Nanobody variants against a VOC domain-containing protein

The nanobody covers a patch of a VOC domain-containing protein where beta strands and neighboring loops lie beside a helix. The strands present methionine and isoleucine side chains among threonines, a lysine and a glutamine, while the loops add a proline and another methionine.

Target sequence: MNIIVTSIFVQDQDKALDFYTNTLGFVKKHDVPSGAYRWITVVSPEAQEGTELLLEPNEHPAAKEYQKKLFADGIPVTMFGVPDIQEEYQRLINQGVRFTMKPTKTGDITIAVFDDTCGNLIQIIEQQ

Starting binder sequence: EVQLVESGGGLVQPGGSLTLSCAASGFDLKHFKMAWYRQAPGKKRELVAGITGVGITKYMDSVKGRFTISRDNAKNSVYLQMNSLRAEDTAVYYCATSALLLFGGSFSESIMSLWGQGTLVTVSS

This is the structural model for those sequences.
């Protein structure tokens, strides 16, 4: 059994696709019409045959409530790895990304949290 | 430079009270879940109480109603008010936090990434 697709809810798929590709640097893999919405997935540029992240519409009322409550509680929906968190932080703030937590070292681990503008908080962690 | 420092431990009689403090330095405590653990001699370390970044609390059953965890973000500190102390509360008490923010309600020891040095609480006649 392999993890092939995982998802996060987004408020607006066009805005999410722009942020996740042009701002975060992910690569669009699929963009296929599906009723009133699209099947949109992105992948890491260094692992394009790996697990896909689905940018899922938050149309279901439970999804809207889930996003609202986690965001209000400061709980990130998912976590991404970065090789140099200080460099990534500087790049993203220069593009206007709002960080709710600047790079913070806790023990041997450095983390940060930003607003993806799509209803989510995202944690990043420094990985070598 | 990033540290958690506990204080307020000491010797107290059964039925007495103590307040433990955990001061964070080098980071803003506001967004972090915080927990108090304790370890008695010869026993495994156990969760005593936890508090989320938004103030939601969790307690182990044996301390519920006797202990109160709180946070003061202006002082960058977390506190454990211990009342009605018993001999079985004798332990070294640790504060801890986690870099894994996704498990917002979890205070599992396995996710804790930063620990204080501990403060000794002795409850004895």
């Amino acid at each position: 059994m392999n993890i092939i697709v995982t998802s996060i809810f987004v408020q607006d798929q066009d805005k999410a696709l722009d942020f996740y590709t042009n701002t975060l640097g992910f690569v669009k893999k699929h963009d296929v019409p599906s009723g009133a919405y699209r099947w949109i997935t992105v992948v890491s540029p260094e692992a394009q045959e790996g697990t896909e992240l689905l940018l899922e519409p938050n149309e279901h009322p439970a999804a809207k409530e889930y996003q609202k409550k986690l965001f209000a509680d400061g709980i990130p929906v998912t976590m991404f790895g970065v090789p140099d968190i200080q460099e990534e932080y500087q790049r993203l703030i220069n593009q206007g990304v709002r960080f709710t937590m600047k790079p913070t070292k806790t023990g041997d681990i450095t983390i940060a949290v930003f607003d993806d503008t799509c209803g989510n908080l995202i944690q990043i962690i420094e990985q070598q | 430079e990033v540290q958690l420092v506990e204080s307020g431990g000491g010797l107290v009689q059964p039925g007495g009270s103590l307040t433990l403090s955990c001061a964070a330095s080098g980071f803003d405590l506001k967004h972090f879940k915080m927990a108090w653990y304790r370890q008695a001699p010869g026993k495994k370390r156990e969760l005593v109480a936890g508090i989320t970044g938004v103030g939601i609390t969790k307690y182990m059953d044996s301390v519920k109603g006797r202990f109160t965890i709180s946070r003061d973000n202006a002082k960058n500190s977390v506190y454990l008010q211990m009342n009605s102390l018993r001999a079985e509360d004798t332990a070294v008490y640790y504060c801890a936090t986690s870099a894994l923010l996704l498990f917002g309600g979890s205070f599992s020891e396995s996710i804790m990434s930063l620990w204080g040095q501990g403060t000794l609480v002795t409850v004895s006649s």

Every structure here is computed, and every verdict on binding is a prediction drawn from the modeled interface rather than a measurement. Residues are numbered sequentially along each chain, not by an antibody scheme, and CDR1, CDR2 and CDR3 are the binder's variable loops. Each variant is made from, and compared with, the parent sequence, meaning the best design up to that point.

Variant 1. Leu101Asn changes a CDR3 leucine that rests against the target's Pro76, Met101, Ile111 and Gln123, with a hydrogen bond from its backbone to Gln123. The variant ranks worse and is set aside. It has no reliable bound model, so its contacts are unknown. Asparagine is close to leucine in size, which suggests that its polar amide is what suits this mostly hydrophobic site poorly.

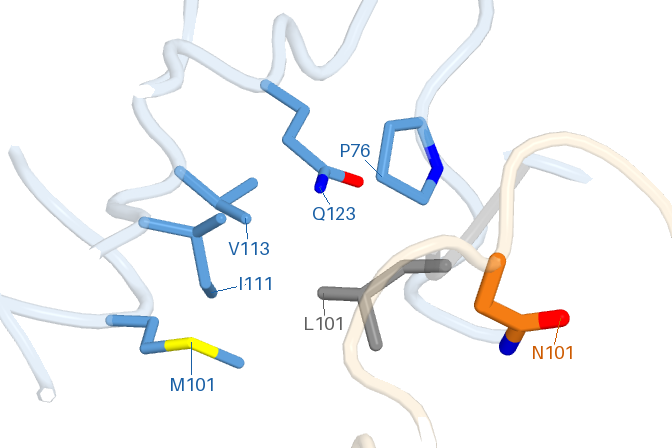
Binder mutation Leu101Asn, with the old side chain in gray, the new one in orange, and target residues Pro76, Met101, Ile111, Val113 and Gln123 in blue. Throughout, dashed lines are the polar contacts of just the one model drawn; the description keeps to bonds found in a majority of the models.

Variant 2. In CDR1, Phe32Ile replaces a ring that lies against the target's Met101, Thr104, Thr106 and Ile111. The mutation is predicted to be deleterious, so Phe32 stays. The binder can no longer be placed with confidence. Isoleucine is still hydrophobic, but its shorter, branched shape probably cannot span the surface that the flat ring covers.

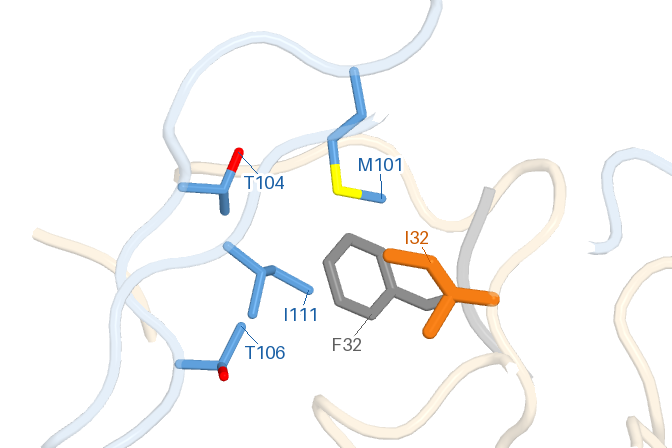
Binder mutation Phe32Ile beside target residues Met101, Thr104, Thr106 and Ile111.

Variant 3. Leu101Ser puts a small hydroxyl-bearing residue where the binder's leucine meets target Pro76, Met101, Ile111 and Gln123. It ranks worse, and the leucine is retained. No dependable bound arrangement emerges. Serine could in principle make the same backbone hydrogen bond, so the likelier loss is the nonpolar bulk that holds the backbone in place.

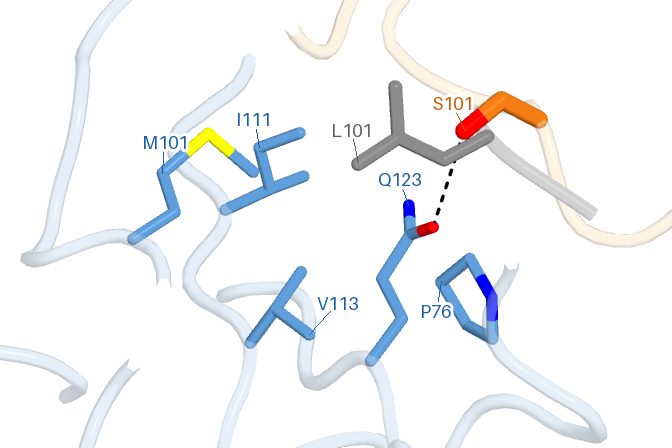
Binder mutation Leu101Ser among target residues Pro76, Met101, Ile111 and Gln123.

Variant 4. His31Tyr in CDR1 comes with Val54Ile in CDR2. The histidine touches target Met101 and hydrogen-bonds to the backbone of target Thr100, while the valine touches Asp73 in the target's helix. Together they are predicted to be neutral, and neither is carried forward. Tyr31 keeps the Met101 contact without the hydrogen bond, and Ile54 still meets Asp73. That bond may matter little, although opposing effects of the two mutations could also cancel.

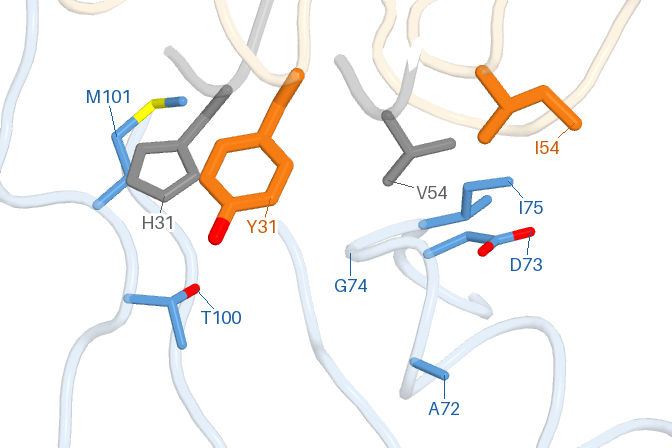
Binder mutations His31Tyr and Val54Ile, with target residues including Asp73, Thr100 and Met101.

Variant 5. Leu101Gln substitutes a longer, flexible side chain for the CDR3 leucine lodged among target Pro76, Met101, Ile111 and Gln123. The result ranks worse, leaving the parent sequence unchanged. Its placement on the target is uncertain. Glutamine has one more methylene than asparagine, but the extra reach apparently does not compensate for a polar tip.

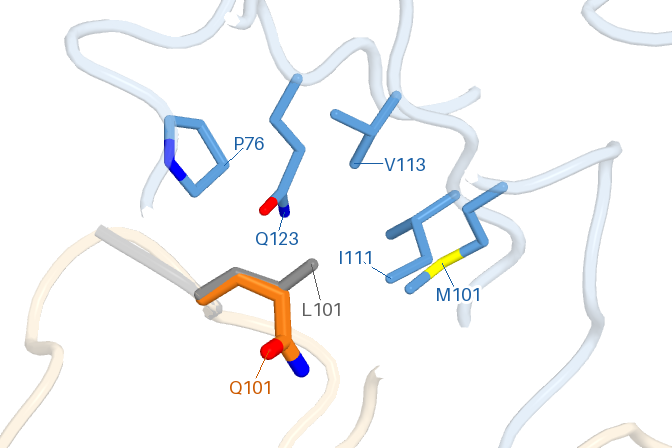
Binder mutation Leu101Gln near target residues Pro76, Met101, Ile111 and Gln123.

Variant 6. Phe103Pro alters a CDR3 residue that has no consistent contact with the target. This variant ranks far better and becomes the parent sequence. Pro103 settles against target Leu70 in the helix and Ile75 in the following loop. Elsewhere, binder Ser113 gains a hydrogen bond to the backbone of target Thr106 and a contact with Ile109, while binder Leu102 loses touch with target Met79 and Gln123. Proline restricts backbone rotation, so it may favor a loop shape that fits the target as well as supplying a compact nonpolar ring.

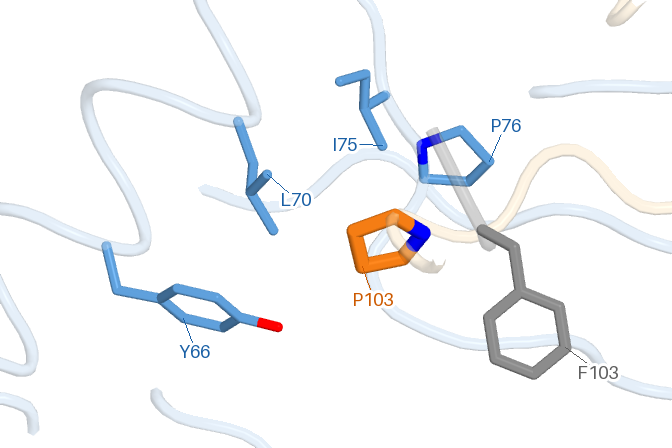
Binder mutation Phe103Pro with target residues Tyr66, Leu70, Ile75 and Pro76.

Variant 7. Pro103Ile and Ser113Asn both fall in CDR3. The proline contacts target Leu70 and Ile75; the serine touches target Thr106 and Ile109 and hydrogen-bonds to that threonine's backbone and side chain. The pair is predicted to be deleterious and is dropped. Ile103 reaches the same partners, Asn113 keeps the hydrogen bonds and the Ile109 contact but packs less against Thr106, and binder Leu100 gains contact with target Met79. These small shifts do not explain the result, though the loss of proline's rigidity might.

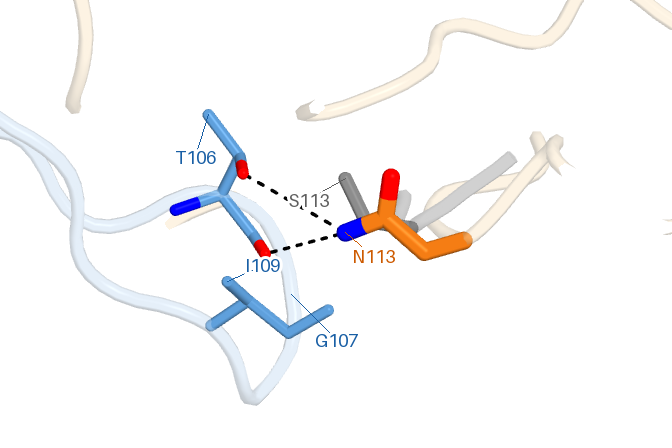
Binder mutation Ser113Asn beside target residues Thr106, Gly107 and Ile109.

Variant 8. Leu102Tyr enlarges the CDR3 side chain that sits on target loop residues Pro76 and Thr78. It ranks far worse, so Leu102 remains. There is no trustworthy model of the complex, but a rigid ring ending in a hydroxyl may be too long or too polar for the space that leucine occupies.

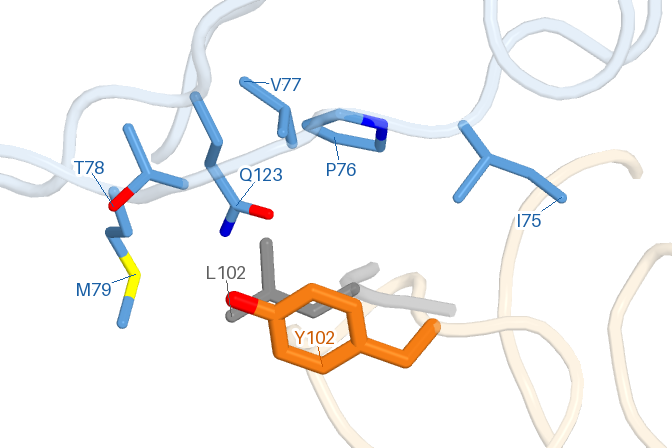
Binder mutation Leu102Tyr with target residues Ile75 through Met79 and Gln123.

Variant 9. Leu100Ile changes a CDR3 leucine that only grazes target Met79 and Gln123. The mutation is predicted to be beneficial and joins Pro103 in the parent sequence. Ile100 now lies firmly against Met79, a strand residue. Because leucine and isoleucine are isomers, the gain probably comes from shape: branching nearer the backbone may direct the side chain toward the methionine.

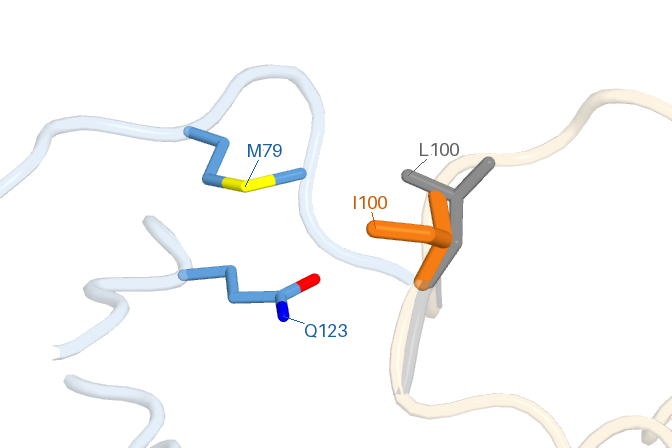
Binder mutation Leu100Ile beside target residues Met79 and Gln123.

Variant 10. Leu102Asn replaces a leucine that, in the current parent sequence, touches target Pro76, Thr78 and Met79. The change is predicted to be strongly deleterious and is not kept. No convincing bound position is found. An amide there would presumably shed water without finding good hydrogen-bond partners, while giving up leucine's hydrophobic packing.

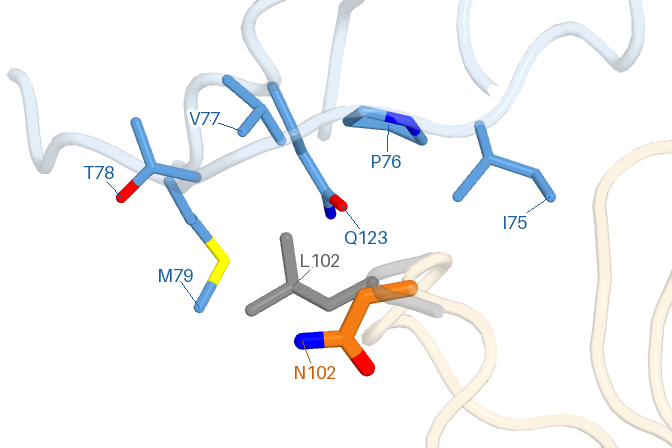
Binder mutation Leu102Asn near target residues including Pro76, Thr78 and Met79.

Variant 11. Ile100Ser is combined with Ser113Leu. The isoleucine rests on target Met79, and the serine hydrogen-bonds to target Thr106 while touching both it and Ile109. The variant ranks far worse, and both mutations are discarded. Its contacts cannot be assigned reliably. One mutation removes nonpolar bulk and the other removes a hydrogen-bonding hydroxyl, so either or both could be responsible.

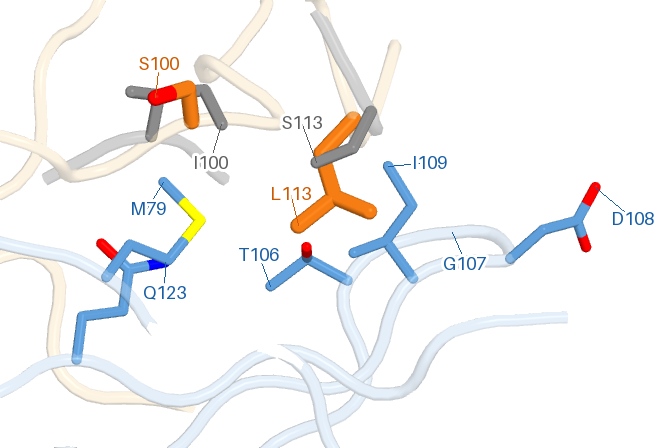
Binder mutations Ile100Ser and Ser113Leu, overlaid on the parent sequence's bound position, with target residues including Met79, Thr106, Ile109 and Gln123.

Variant 12. Leu114Asn affects the end of CDR3, where leucine touches target Thr106. It ranks about the same, and the parent sequence stands. Asn114 contacts target Thr106 and Gly107, and binder framework residue Val2 gains a contact with Thr106 and a backbone-to-backbone hydrogen bond with target Lys105. Meanwhile binder Ser113 loses its bond to the Thr106 backbone and its contact with target Ile109. The gains and losses plausibly offset each other.

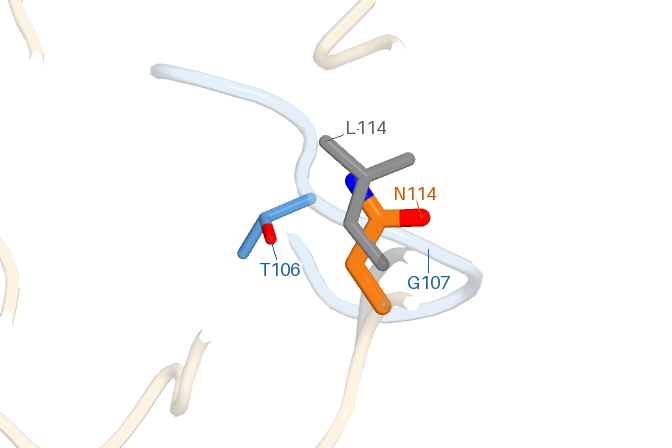
Binder mutation Leu114Asn next to target residues Thr106 and Gly107.

Variant 13. Leu101Phe brings an aromatic ring to the binder position surrounded by target Pro76, Met101, Ile111 and Gln123. This ranks far worse and is rejected. The complex cannot be modeled with confidence. Taken with the polar replacements, the result suggests that the site selects for size and shape as well as hydrophobicity, and that phenylalanine is too bulky.

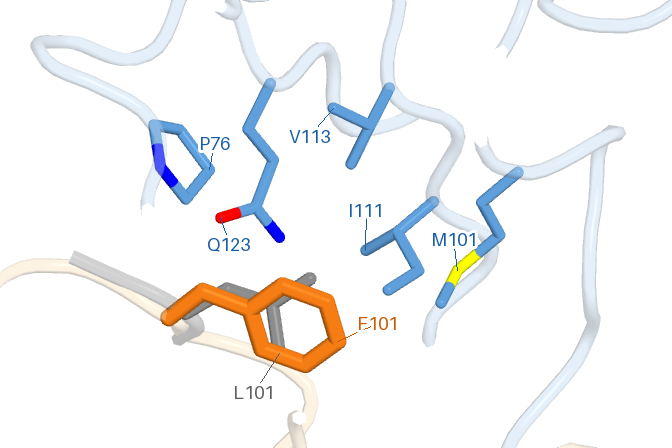
Binder mutation Leu101Phe among target residues Pro76, Met101, Ile111 and Gln123.

Variant 14. Gly53Ser in CDR2 accompanies Ser113Asn in CDR3. The glycine has no persistent target contact, whereas Ser113 hydrogen-bonds to target Thr106 and lies against it and Ile109. The pair is predicted to be beneficial, and both enter the parent sequence. Ser53 just brushes target Ile75, and Asn113 preserves the hydrogen bonds and the Ile109 contact. The contacts offer little explanation, although serine might steady CDR2 by replacing a flexible glycine. Neither mutation is tested alone, and Asn113 also appears in the lower-ranked variant 7, so the credit belongs to the pair.

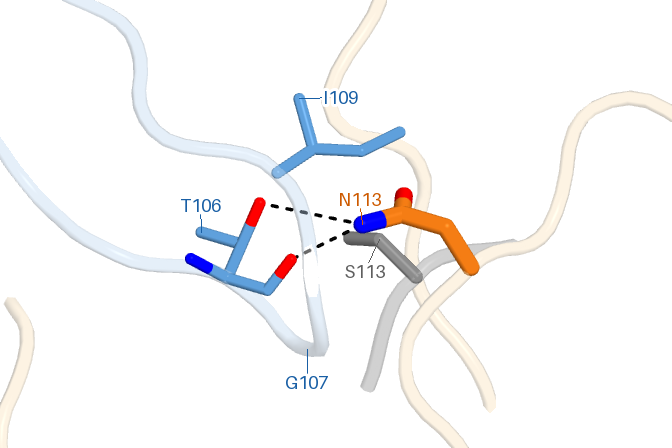
Binder mutation Ser113Asn with target residues Thr106, Gly107 and Ile109.

Variant 15. Val54Tyr and Ala99Asn enlarge two binder residues. The valine touches target Asp73, while the CDR3 alanine sits against target Ile109 and Ile111 and hydrogen-bonds through its backbone to Gln123. The combination ranks worse and is not adopted. Tyr54 contacts target Ile75 instead of Asp73, Asn99 retains alanine's contacts, and binder Asn113 loses its contact with Ile109. An amide pressed against two isoleucines may be unfavorable, but the tyrosine could also contribute.

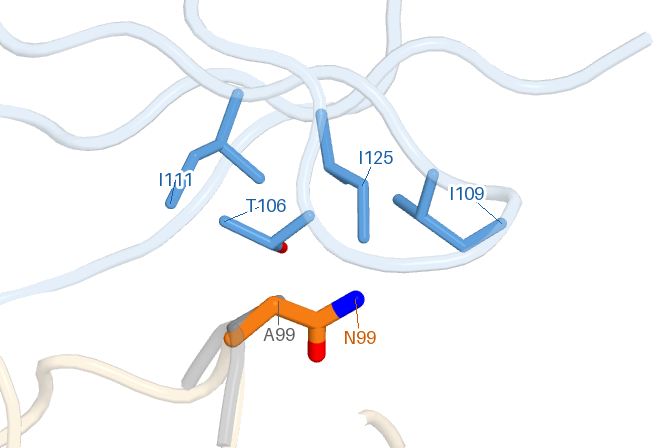
Binder mutation Ala99Asn near target residues Thr106, Ile109, Ile111 and Ile125.

Variant 16. Pro103Leu is paired with Leu114Ile. The proline lies on target Leu70 and Ile75, and Leu114 now only skims target Thr106 and Gly107. The pair is predicted to be strongly deleterious, so the parent sequence holds. Leu103 keeps Ile75 but loses Leu70, while binder Ile114 and Val2 both pack against Thr106. As in variant 7, removing proline may loosen the loop, though a second mutation again prevents a firm assignment.

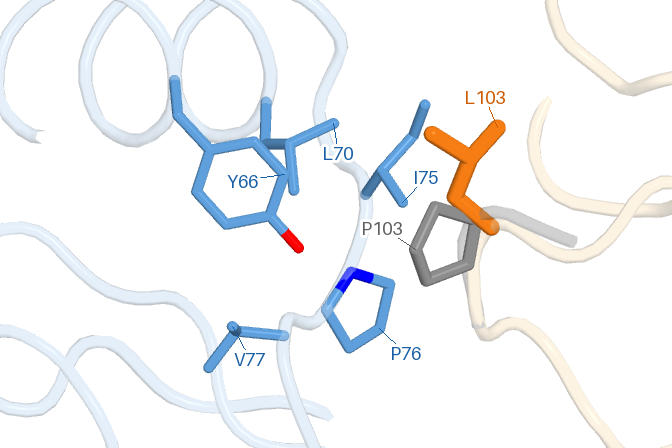
Binder mutation Pro103Leu with target residues including Tyr66, Leu70 and Ile75.

Variant 17. Ala99Gly removes the methyl group that touches target Ile109 and Ile111, and Leu101Trp replaces the leucine that contacts target Pro76, Met101, Ile111 and Gln123. Both original residues hydrogen-bond to Gln123 through their backbones. The variant ranks far worse, and neither mutation is retained. No reliable bound structure results. Tryptophan probably crowds the site, as phenylalanine seems to, while glycine may cost both packing and loop stiffness.

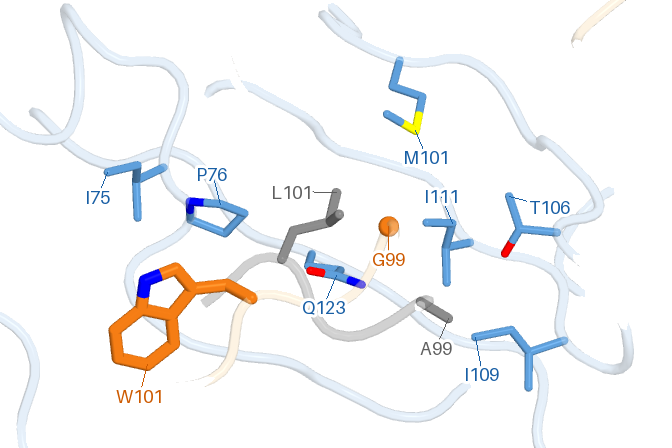
Binder mutations Ala99Gly and Leu101Trp, with target residues including Pro76, Met101, Ile109, Ile111 and Gln123.

Variant 18. Ile100Leu restores the starting residue where isoleucine meets target Met79, and Leu102His replaces the leucine on target Pro76, Thr78 and Met79. Together they rank far worse and are left behind. Leu100 still contacts Met79, but His102 loses leucine's partners and only grazes target Ile75, and binder Pro103 parts from target Leu70. Variant 9 suggests that the reversion carries some cost, while the lost contacts point to a poor fit for histidine's polar ring as well.

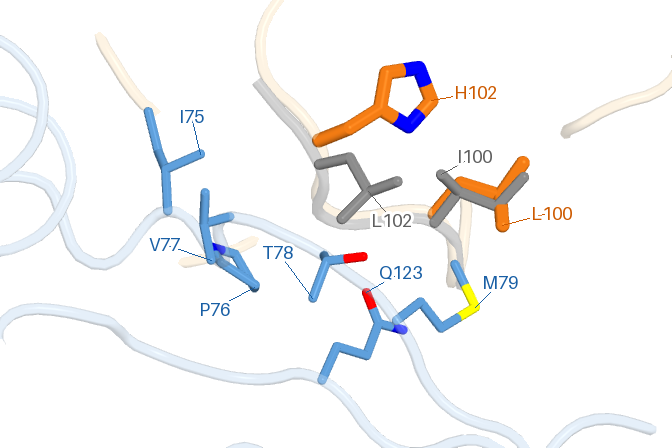
Binder mutations Ile100Leu and Leu102His, with target residues Ile75 through Met79 and Gln123.

The best design overall is variant 14, which differs from the start by Gly53Ser, Leu100Ile, Phe103Pro and Ser113Asn. It ranks far better than the start, and its interface is predicted with confidence.

Final binder sequence: EVQLVESGGGLVQPGGSLTLSCAASGFDLKHFKMAWYRQAPGKKRELVAGITSVGITKYMDSVKGRFTISRDNAKNSVYLQMNSLRAEDTAVYYCATSAILLPGGSFSESIMNLWGQGTLVTVSS

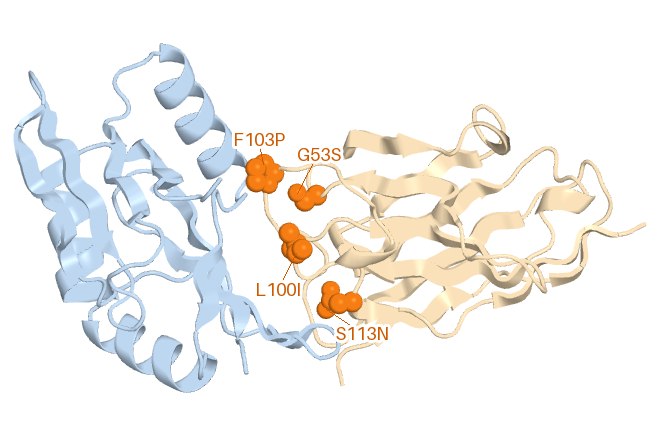
The whole final complex, with the target in pale blue, the binder in pale orange, and the side chains that differ from the start as orange spheres.

Against this target, the predictions favor a closely fitted hydrophobic stretch at binder positions 99 to 103. Small Ala99 lies over target Ile109 and Ile111, and beta-branched Ile100 meets target Met79. Leu101 fits among target Pro76, Met101 and Ile111, Leu102 covers target Pro76, Thr78 and Met79, and rigid Pro103 reaches target Leu70 and Ile75. The backbone of this stretch hydrogen-bonds to target Gln123.

Around that core, the predictions favor an aromatic ring at binder position 32 and a polar side chain at 113 that can hydrogen-bond to target Thr106, with asparagine supported only alongside Ser53. Binder positions 31, 54 and 114 appear more tolerant, on limited evidence. The clearest things to avoid are polar or aromatic replacements for the leucines at 101 and 102. Paired mutations also caution, less directly, against replacing Ala99 or Pro103, putting serine at 100, or making 113 nonpolar. For predicted binding to this surface, the shape of a hydrophobic side chain matters along with its hydrophobicity.